# Fitting a nanobody to a bacterial metal-dependent hydrolase

This site on a bacterial metal-dependent hydrolase combines aromatic and aliphatic side chains with aspartates, glutamates and lysines, many of them on loops. A binder has to cover the greasy surfaces without stranding the polar groups that it cuts off from water. All structures and binding effects described here came from computation rather than measurement.

Target sequence: MSQGHIRWLGHSFVEFTTGEGHVVLFDPWTKEDGNPGASVTLEDITRADLVLVSHDHFDHTASAVAICEKTGAMLGGAVQTMAKIGESGFDKEKIGNFGMGFLIGGGLDLDWVTVRATPAFHASDSSVAIGLIVKAPDGTTIYFGGDTGIFGDMALWARLYPLDIAILPIGGIFTMDAYQASEAVKLLQPKAVMPVHYGSFPIIAKTAEEFTKLCGEKTPGVQVIAPAVGERVELA

Starting nanobody: QLQLVESGGGLVQAGGSLRLSCTASGSSDYMGWFRQGPGKEREFVAYISVSTGSTYYADSVKGRFTISRDNAKNTLYLQMNSLKSEDTAVYYCAAFYIGSSSPPVWGKGTRVTVSS

Structure prediction before any mutation:
Amino acid sequence: MSQGHIRWLGHSFVEFTTGEGHVVLFDPWTKEDGNPGASVTLEDITRADLVLVSHDHFDHTASAVAICEKTGAMLGGAVQTMAKIGESGFDKEKIGNFGMGFLIGGGLDLDWVTVRATPAFHASDSSVAIGLIVKAPDGTTIYFGGDTGIFGDMALWARLYPLDIAILPIGGIFTMDAYQASEAVKLLQPKAVMPVHYGSFPIIAKTAEEFTKLCGEKTPGVQVIAPAVGERVELA
Amino acid sequence: QLQLVESGGGLVQAGGSLRLSCTASGSSDYMGWFRQGPGKEREFVAYISVSTGSTYYADSVKGRFTISRDNAKNTLYLQMNSLKSEDTAVYYCAAFYIGSSSPPVWGKGTRVTVSS
């Protein structure tokens, strides 16, 4: 039985398709909305069931509303970010938890997925930044860190939510760099790690090469998955 | 609201050169060029950081295109050399704000046609 698959769609835009075929999008930012690393346009996105945003910076939210309107997907994220999106005209009935969203420690429970918000140490204009733990019914568990610095409570995720994959920013300057992110892998103890938030802007890391090298030295038992943009990666 | 006005588009023979300009009415953190070819989606061409001057290019244009900026005139340039028919597109100027929920600002575009 397949546990589904993941695609890195550029920058922090990630697609998780569950073993049962449900689609979760994280921090969507498409080609036509300005993502220089993107592989997809809005036209290419024919299905999504849930869109999650880690914080309200443009490079993490830009395509969320359009995708939800096209696909009928539910939107989830921090309460005040959801309130701001609803005030701009987006249908609040499409926002999880009856239009309210969630905050750190809380989440969203659907028939086919659970979401829990973690801290993220990053700026956000309308609310706090969050990380996201997503668990499919077959037990597949994903940590999407969002934009964050390293922090010690990452070790709690290893104890509370054994991770199949951790999705971590490695770009530096505004987030963890490769040095910090490879140390975060030690705290998180995932089966696999996928680097994101690199190769998209001039000032951040260009490749995942240093991150992959450091993980090989620090956590050789953790699979590093650094796919091409748009490449399908099977989770089973 | 920030306004971006592109100019400099036109018809040029393959192998030729063209320089695009984009005048901005205000400040941003990054500026860039995107293009949309016939029947294609809009795609990234080049960025420049307003504060540092650091640049980044799509692989398809590296070595042929140069992005630059005149800080005093608040004007972004794209020098396009060794043009190919594949470079035919509407070229858009864009301005971006780092660490902000503010959406990017797009210009209306300037058309470049490369004839064989």

Numbering runs sequentially along each chain, not by an antibody scheme. At the start, the binder's third recognition loop, CDR3, lay against target D56, H57, F58, K84, D125 and F174. CDR1 and CDR2 reached target P202, while the framework covered target G34 and P36. Each step was compared with its parent, the best design up to that point.

## Step 1: G99A+S101D

In CDR3, the backbone of G99 hydrogen-bonded to target H57. Binder S101 sat against target D56 and D125, with hydrogen bonds to K84 and D125. With G99A+S101D, the binder was expected to bind far less tightly.

No reliable pose emerged. An acid beside two target aspartates was a plausible cause, though the added methyl at binder position 99 may also have mattered.

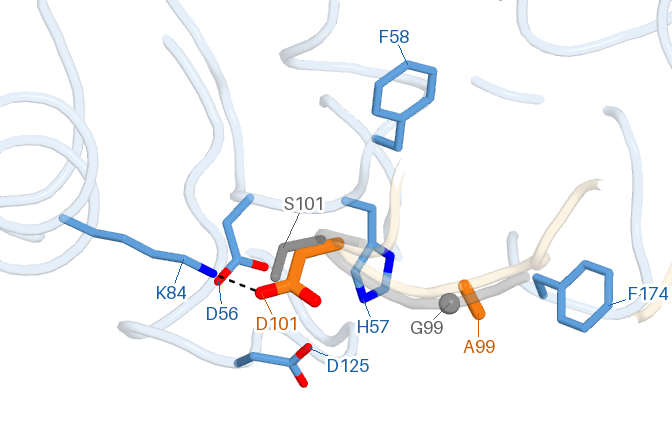
S101D and G99A, with old side chains in gray and new ones in orange, beside target D56, H57, F58, K84, D125 and F174 in blue. Only one of the repeated predictions is pictured each time, with dashes for its possible hydrogen bonds; only those that persist from model to model count as bonds in the text.

## Step 2: Y56E+S101D

The same serine change was paired with one in CDR2, where Y56 rested on target P202 and hydrogen-bonded to the backbone of target G199. If Y56E+S101D was made, the prediction ran, the binder would bind the target worse.

Binder E56 kept the proline contact and formed a salt bridge with target K206. Binder D101 formed another with target K84, but lay close to target D56 and D125. Repulsion there may have outweighed both new charge pairs.

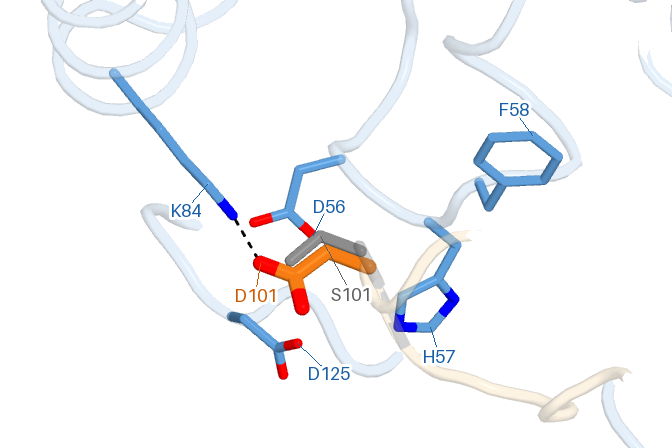
S101D among target D56, H57, F58, K84 and D125.

## Step 3: Y47F+S101R

Framework residue Y47 touched target P36 and F201 and hydrogen-bonded to the G34 backbone, while binder S101 linked target K84 and D125. Provided Y47F+S101R was present, the binder's hold was predicted to loosen greatly.

The binder could not be placed with confidence. Phenylalanine lacks the hydrogen-bonding hydroxyl, and arginine, although opposite in charge to the aspartates, may have been too long for the serine's niche.

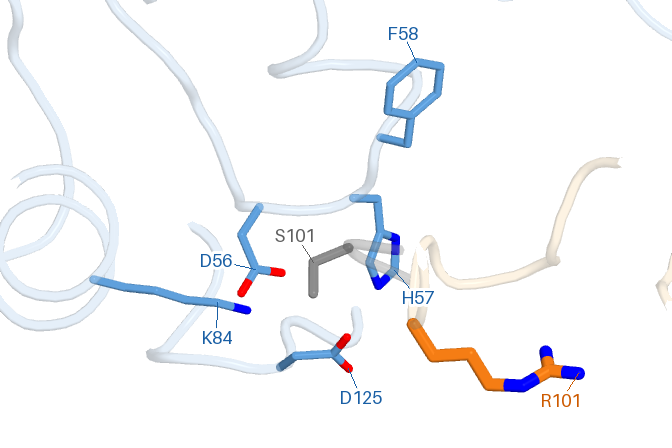
S101R laid onto the parent's pose, with target D56, H57, F58, K84 and D125.

## Step 4: G99V+S101G

This pair added a branched side chain where binder G99 met target H57, and removed the binder hydroxyl beside target K84 and D125. Our model estimated that G99V+S101G sharply diminished binding.

There was no dependable structure to inspect. Valine may have restricted the loop's backbone, and glycine could not have supplied the serine's side-chain hydrogen bonds.

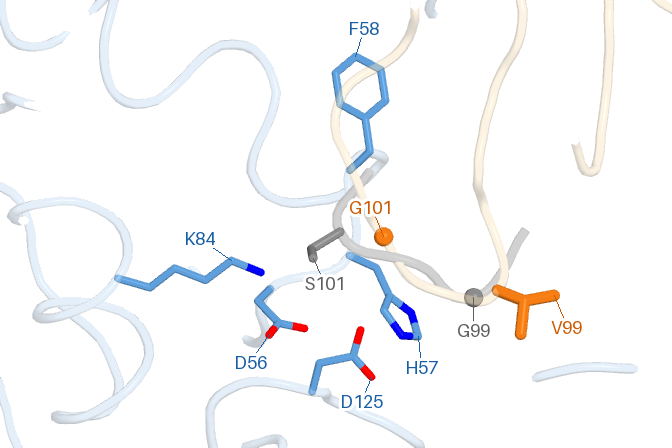
S101G and G99V with target D56, H57, F58, K84 and D125.

## Step 5: Y30V+S101H

Y30 in CDR1 leaned on target P202, and binder S101 occupied the charged niche around target D125. With Y30V+S101H, much weaker binding was expected.

The pose was uncertain. Valine may have fallen short of the proline, or the histidine ring may have been too bulky to reproduce the serine's bonds.

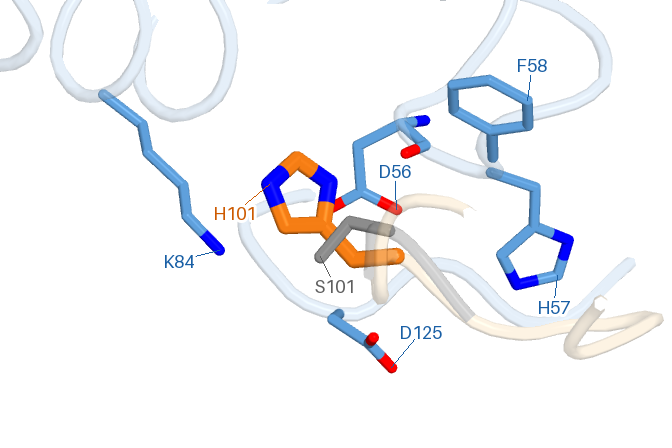
S101H beside target D56, H57, F58, K84 and D125.

## Step 6: S54N+S100M

S54 in CDR2 only grazed target P202, whereas S100 in CDR3 shared a backbone-to-backbone hydrogen bond with target F58. If these changes were made, the binder was predicted to bind far worse.

No clear binding mode resulted. A backbone bond does not require serine as such, but a longer side chain could have displaced the loop that presented it.

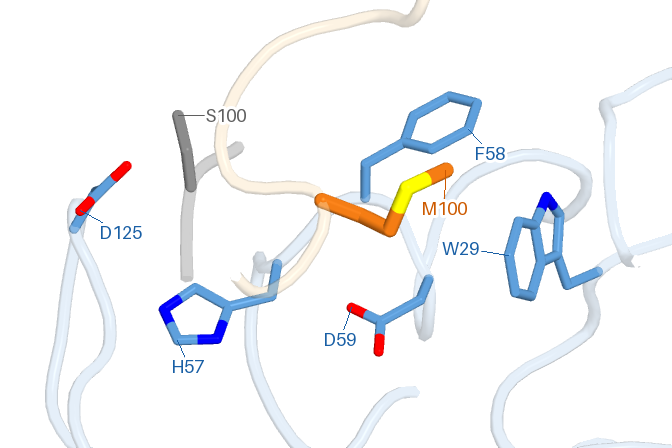
S100M laid onto the parent's pose, with target W29, H57, F58, D59 and D125.

## Step 7: Y56R+S101G

Binder Y56 had engaged target G199 and P202, and binder S101 had bonded to target K84 and D125. Provided both were replaced in this way, the modelled hold loosened greatly.

The new contacts could not be trusted. Loss of the serine hydroxyl, shared with step 4, was a reasonable suspect, although arginine near target K206 could also have been unfavorable.

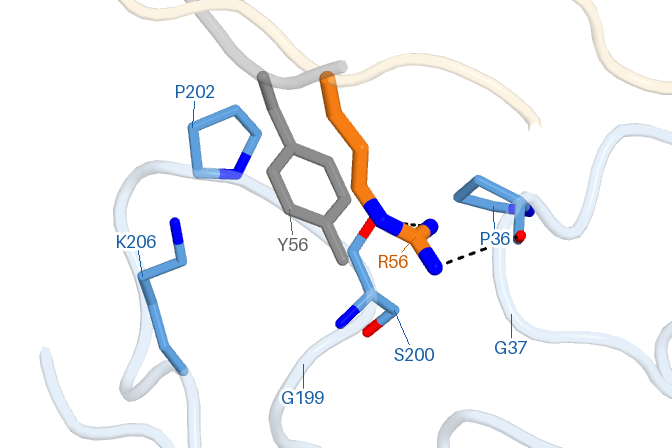
Y56R with target P36, G37, G199, S200, P202 and K206.

## Step 8: S54M+I98M

Methionines replaced binder S54, at the edge of target P202, and CDR3 residue I98, which lay against target F174. Our model estimated that S54M+I98M left binding about the same, and the parent was kept.

Binder M54 settled on target P202, and binder M98 reached target F201 as well as F174. Binder Y30 also gained packing and a hydrogen bond to the backbone of target I203. The cost of ordering two flexible side chains may have offset the extra contact.

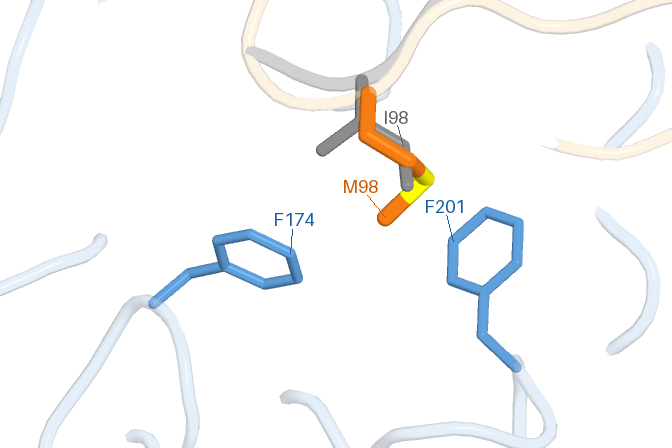
I98M beside target F174 and F201.

## Step 9: F96W+S100T

F96, at the base of CDR3, covered target G34, and binder S100 paired with the backbone of target F58. With F96W+S100T, the binder was expected to bind much less tightly.

No convincing pose was found. Both changes preserved chemical character but added bulk, so either the larger ring or the branch next to the backbone may have disturbed the loop.

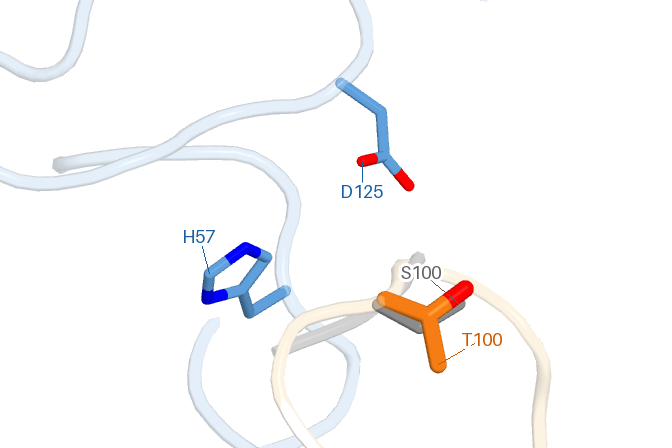
S100T with target H57 and D125.

## Step 10: T55Y+S100Q

T55 in CDR2 brushed target P202, while binder S100 made its main-chain bond to target F58. If T55Y+S100Q was made, the binder would, by prediction, bind worse.

Its placement was unresolved. As in steps 6 and 9, a larger residue at binder position 100 was a possible cause, inseparable from its partner change.

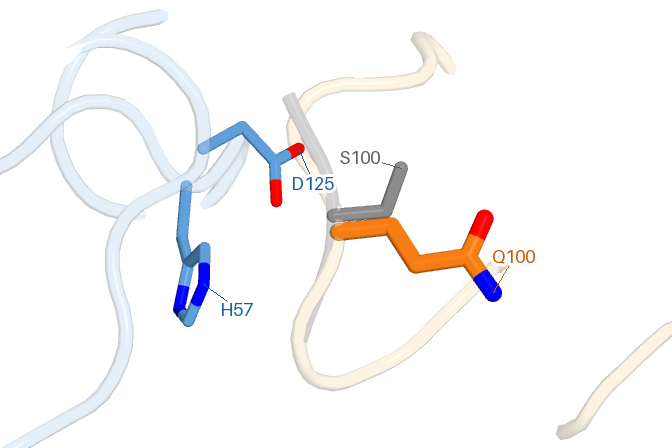
S100Q with target H57 and D125.

## Step 11: Y56D+F96N

Small polar residues replaced two binder aromatics: Y56, on target G199 and P202, and F96, on target G34. Provided Y56D+F96N was present, the binder's hold was computed to loosen markedly.

Without a credible pose, contacts offered no explanation. Aspartate and asparagine are both costly to strip of water, which may have counted against them here.

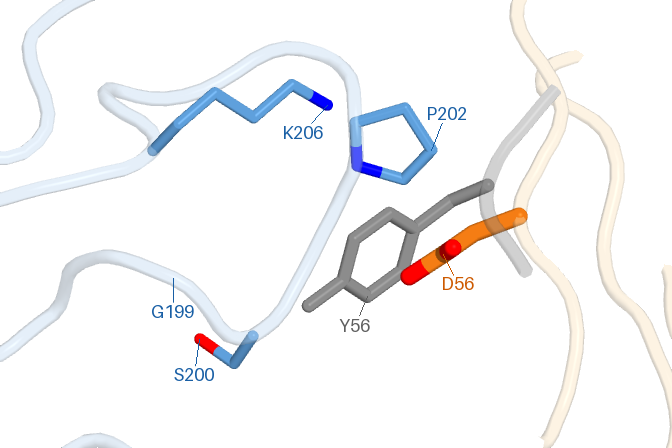
Y56D near target G199, S200, P202 and K206.

## Step 12: Y30L+S102K

Binder Y30 rested on target P202, and S102 in CDR3 made only glancing contact with target F58. Our model estimated that Y30L+S102K boosted binding, and this design became the parent.

Binder L30 touched both target F201 and P202, while binder K102 remained peripheral. Leucine probably fitted this nonpolar patch better, though lysine might have helped through longer-range attraction to the site's acids.

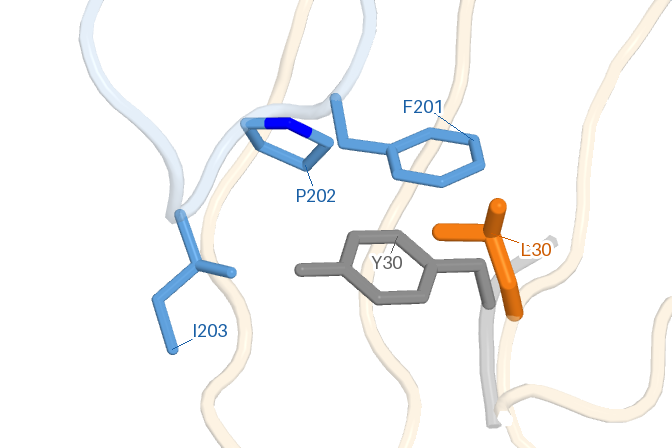
Y30L beside target F201, P202 and I203.

## Step 13: S54D+S100G

In the new parent, binder S54 still skimmed target P202 and binder S100 still bonded to the backbone of target F58. With S54D+S100G, far weaker binding was expected.

No pose was well supported. Glycine may have made CDR3 too flexible, or the acid may have suited the proline's surroundings poorly. Excess bulk alone could not explain all the losses involving binder position 100.

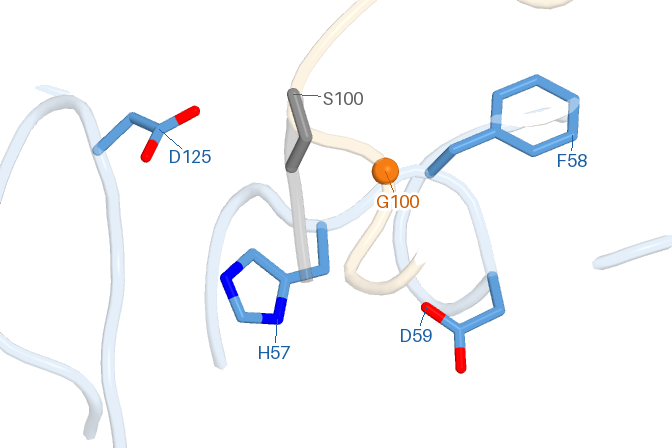
S100G laid onto the parent's pose, with target H57, F58, D59 and D125.

## Step 14: T52D+I98F

T52 in CDR2 had no lasting contact with the target, and binder I98 now lay against target F174 and F201. If T52D+I98F was made, the binder was predicted to bind better, and both changes were carried forward.

Binder F98 kept both aromatic partners and extended to target I203, which binder D52 only just reached. A broad, rigid ring plausibly filled this hydrophobic cluster better than isoleucine or methionine, although its effect was not isolated.

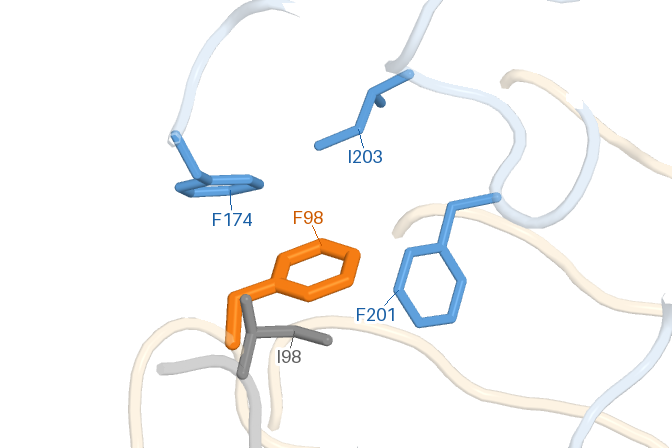
I98F among target F174, F201 and I203.

## Step 15: Y56T+F96S

Binder Y56 retained its contacts with target G199 and P202, and in this parent binder F96 leaned on target F58. Provided Y56T+F96S was present, the binder's hold was expected to tighten. This design became the parent.

Binder T56 stayed on target P202 without the bond to G199, and binder S96 made no persistent contact. Elsewhere, binder E43 gained a salt bridge with target K31, while binder R42 lost its packing against target E32. Smaller residues may have let the nanobody settle differently, but size alone did not explain the contrast with step 11.

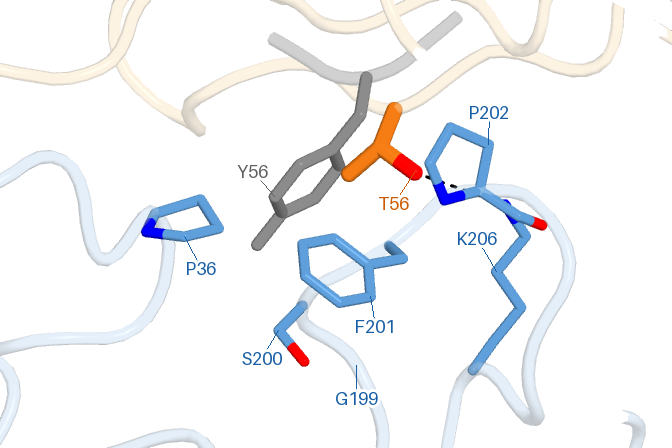
Y56T with target P36, G199, S200, F201, P202 and K206.

## Step 16: T55N+G99R

Both binder residues hydrogen-bonded through their backbones, T55 to target K206 and G99 to target H57. Our model estimated that T55N+G99R diminished binding.

Both bonds survived, and binder R99 added contact with target F174, so the contacts did not explain the loss. A loop shape that favors glycine would be consistent with this result and with steps 1 and 4.

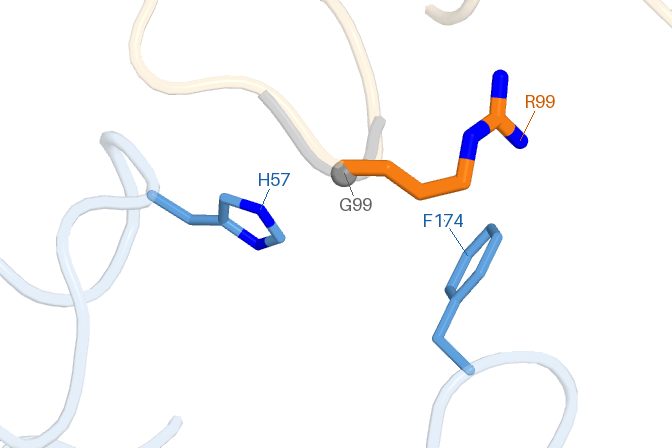
G99R beside target H57 and F174.

## Step 17: S101R+P103Q

Binder S101 still linked target K84 and D125, and P103, further along CDR3, lay on target F58. With S101R+P103Q, the binder was expected to bind far less tightly.

Binder R101 touched target D56 and D125 and kept its backbone bond to D125, but the side-chain hydrogen bonds were gone and no salt bridge replaced them. Binder Q103 scarcely reached target F58. Losing the serine's bonds, the proline's packing and rigidity, or both was the likely cause.

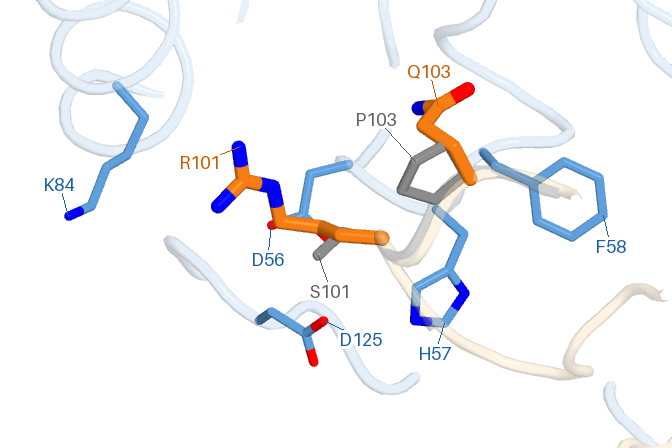
S101R and P103Q with target D56, H57, F58, K84 and D125.

## Y30L+T52D+Y56T+F96S+I98F+S102K

The best design came from step 15. It was predicted to bind far better than the starting nanobody, with a confidently modelled interface.

Final sequence: QLQLVESGGGLVQAGGSLRLSCTASGSSDLMGWFRQGPGKEREFVAYISVSDGSTTYADSVKGRFTISRDNAKNTLYLQMNSLKSEDTAVYYCAASYFGSSKPPVWGKGTRVTVSS

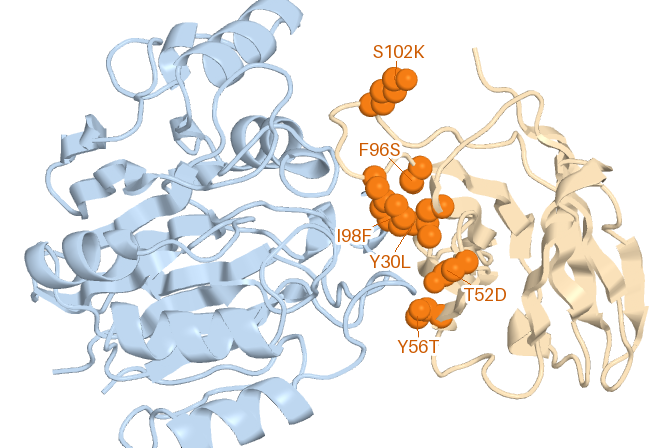
The whole final complex, with the target in pale blue, the binder in pale orange and the side chains that differ from the start as orange spheres.

## What this target wants

Every step combined changes, so preferences at single positions remain inferences. The predictions favored keeping binder G99, S100 and S101: a compact stretch whose backbone bonded to target H57, F58 and D125, with a small hydroxyl between target K84 and D125. Every variant that altered it fared worse.

Hydrophobic side chains were favored against target F174 and F201 to I203, with leucine at binder position 30 and phenylalanine at 98. Small hydroxyl-bearing residues served together at binder positions 56 and 96. Binder P103 and P104 covered target F58, and binder F34, F44, Y47 and W106 supplied aromatic cover for target G34 and P36.

The predictions argued against placing either charge at binder position 101, enlarging positions 99 to 101, or trimming either serine there to glycine. They also gave no reason to accept a change merely because it added a contact or a salt bridge.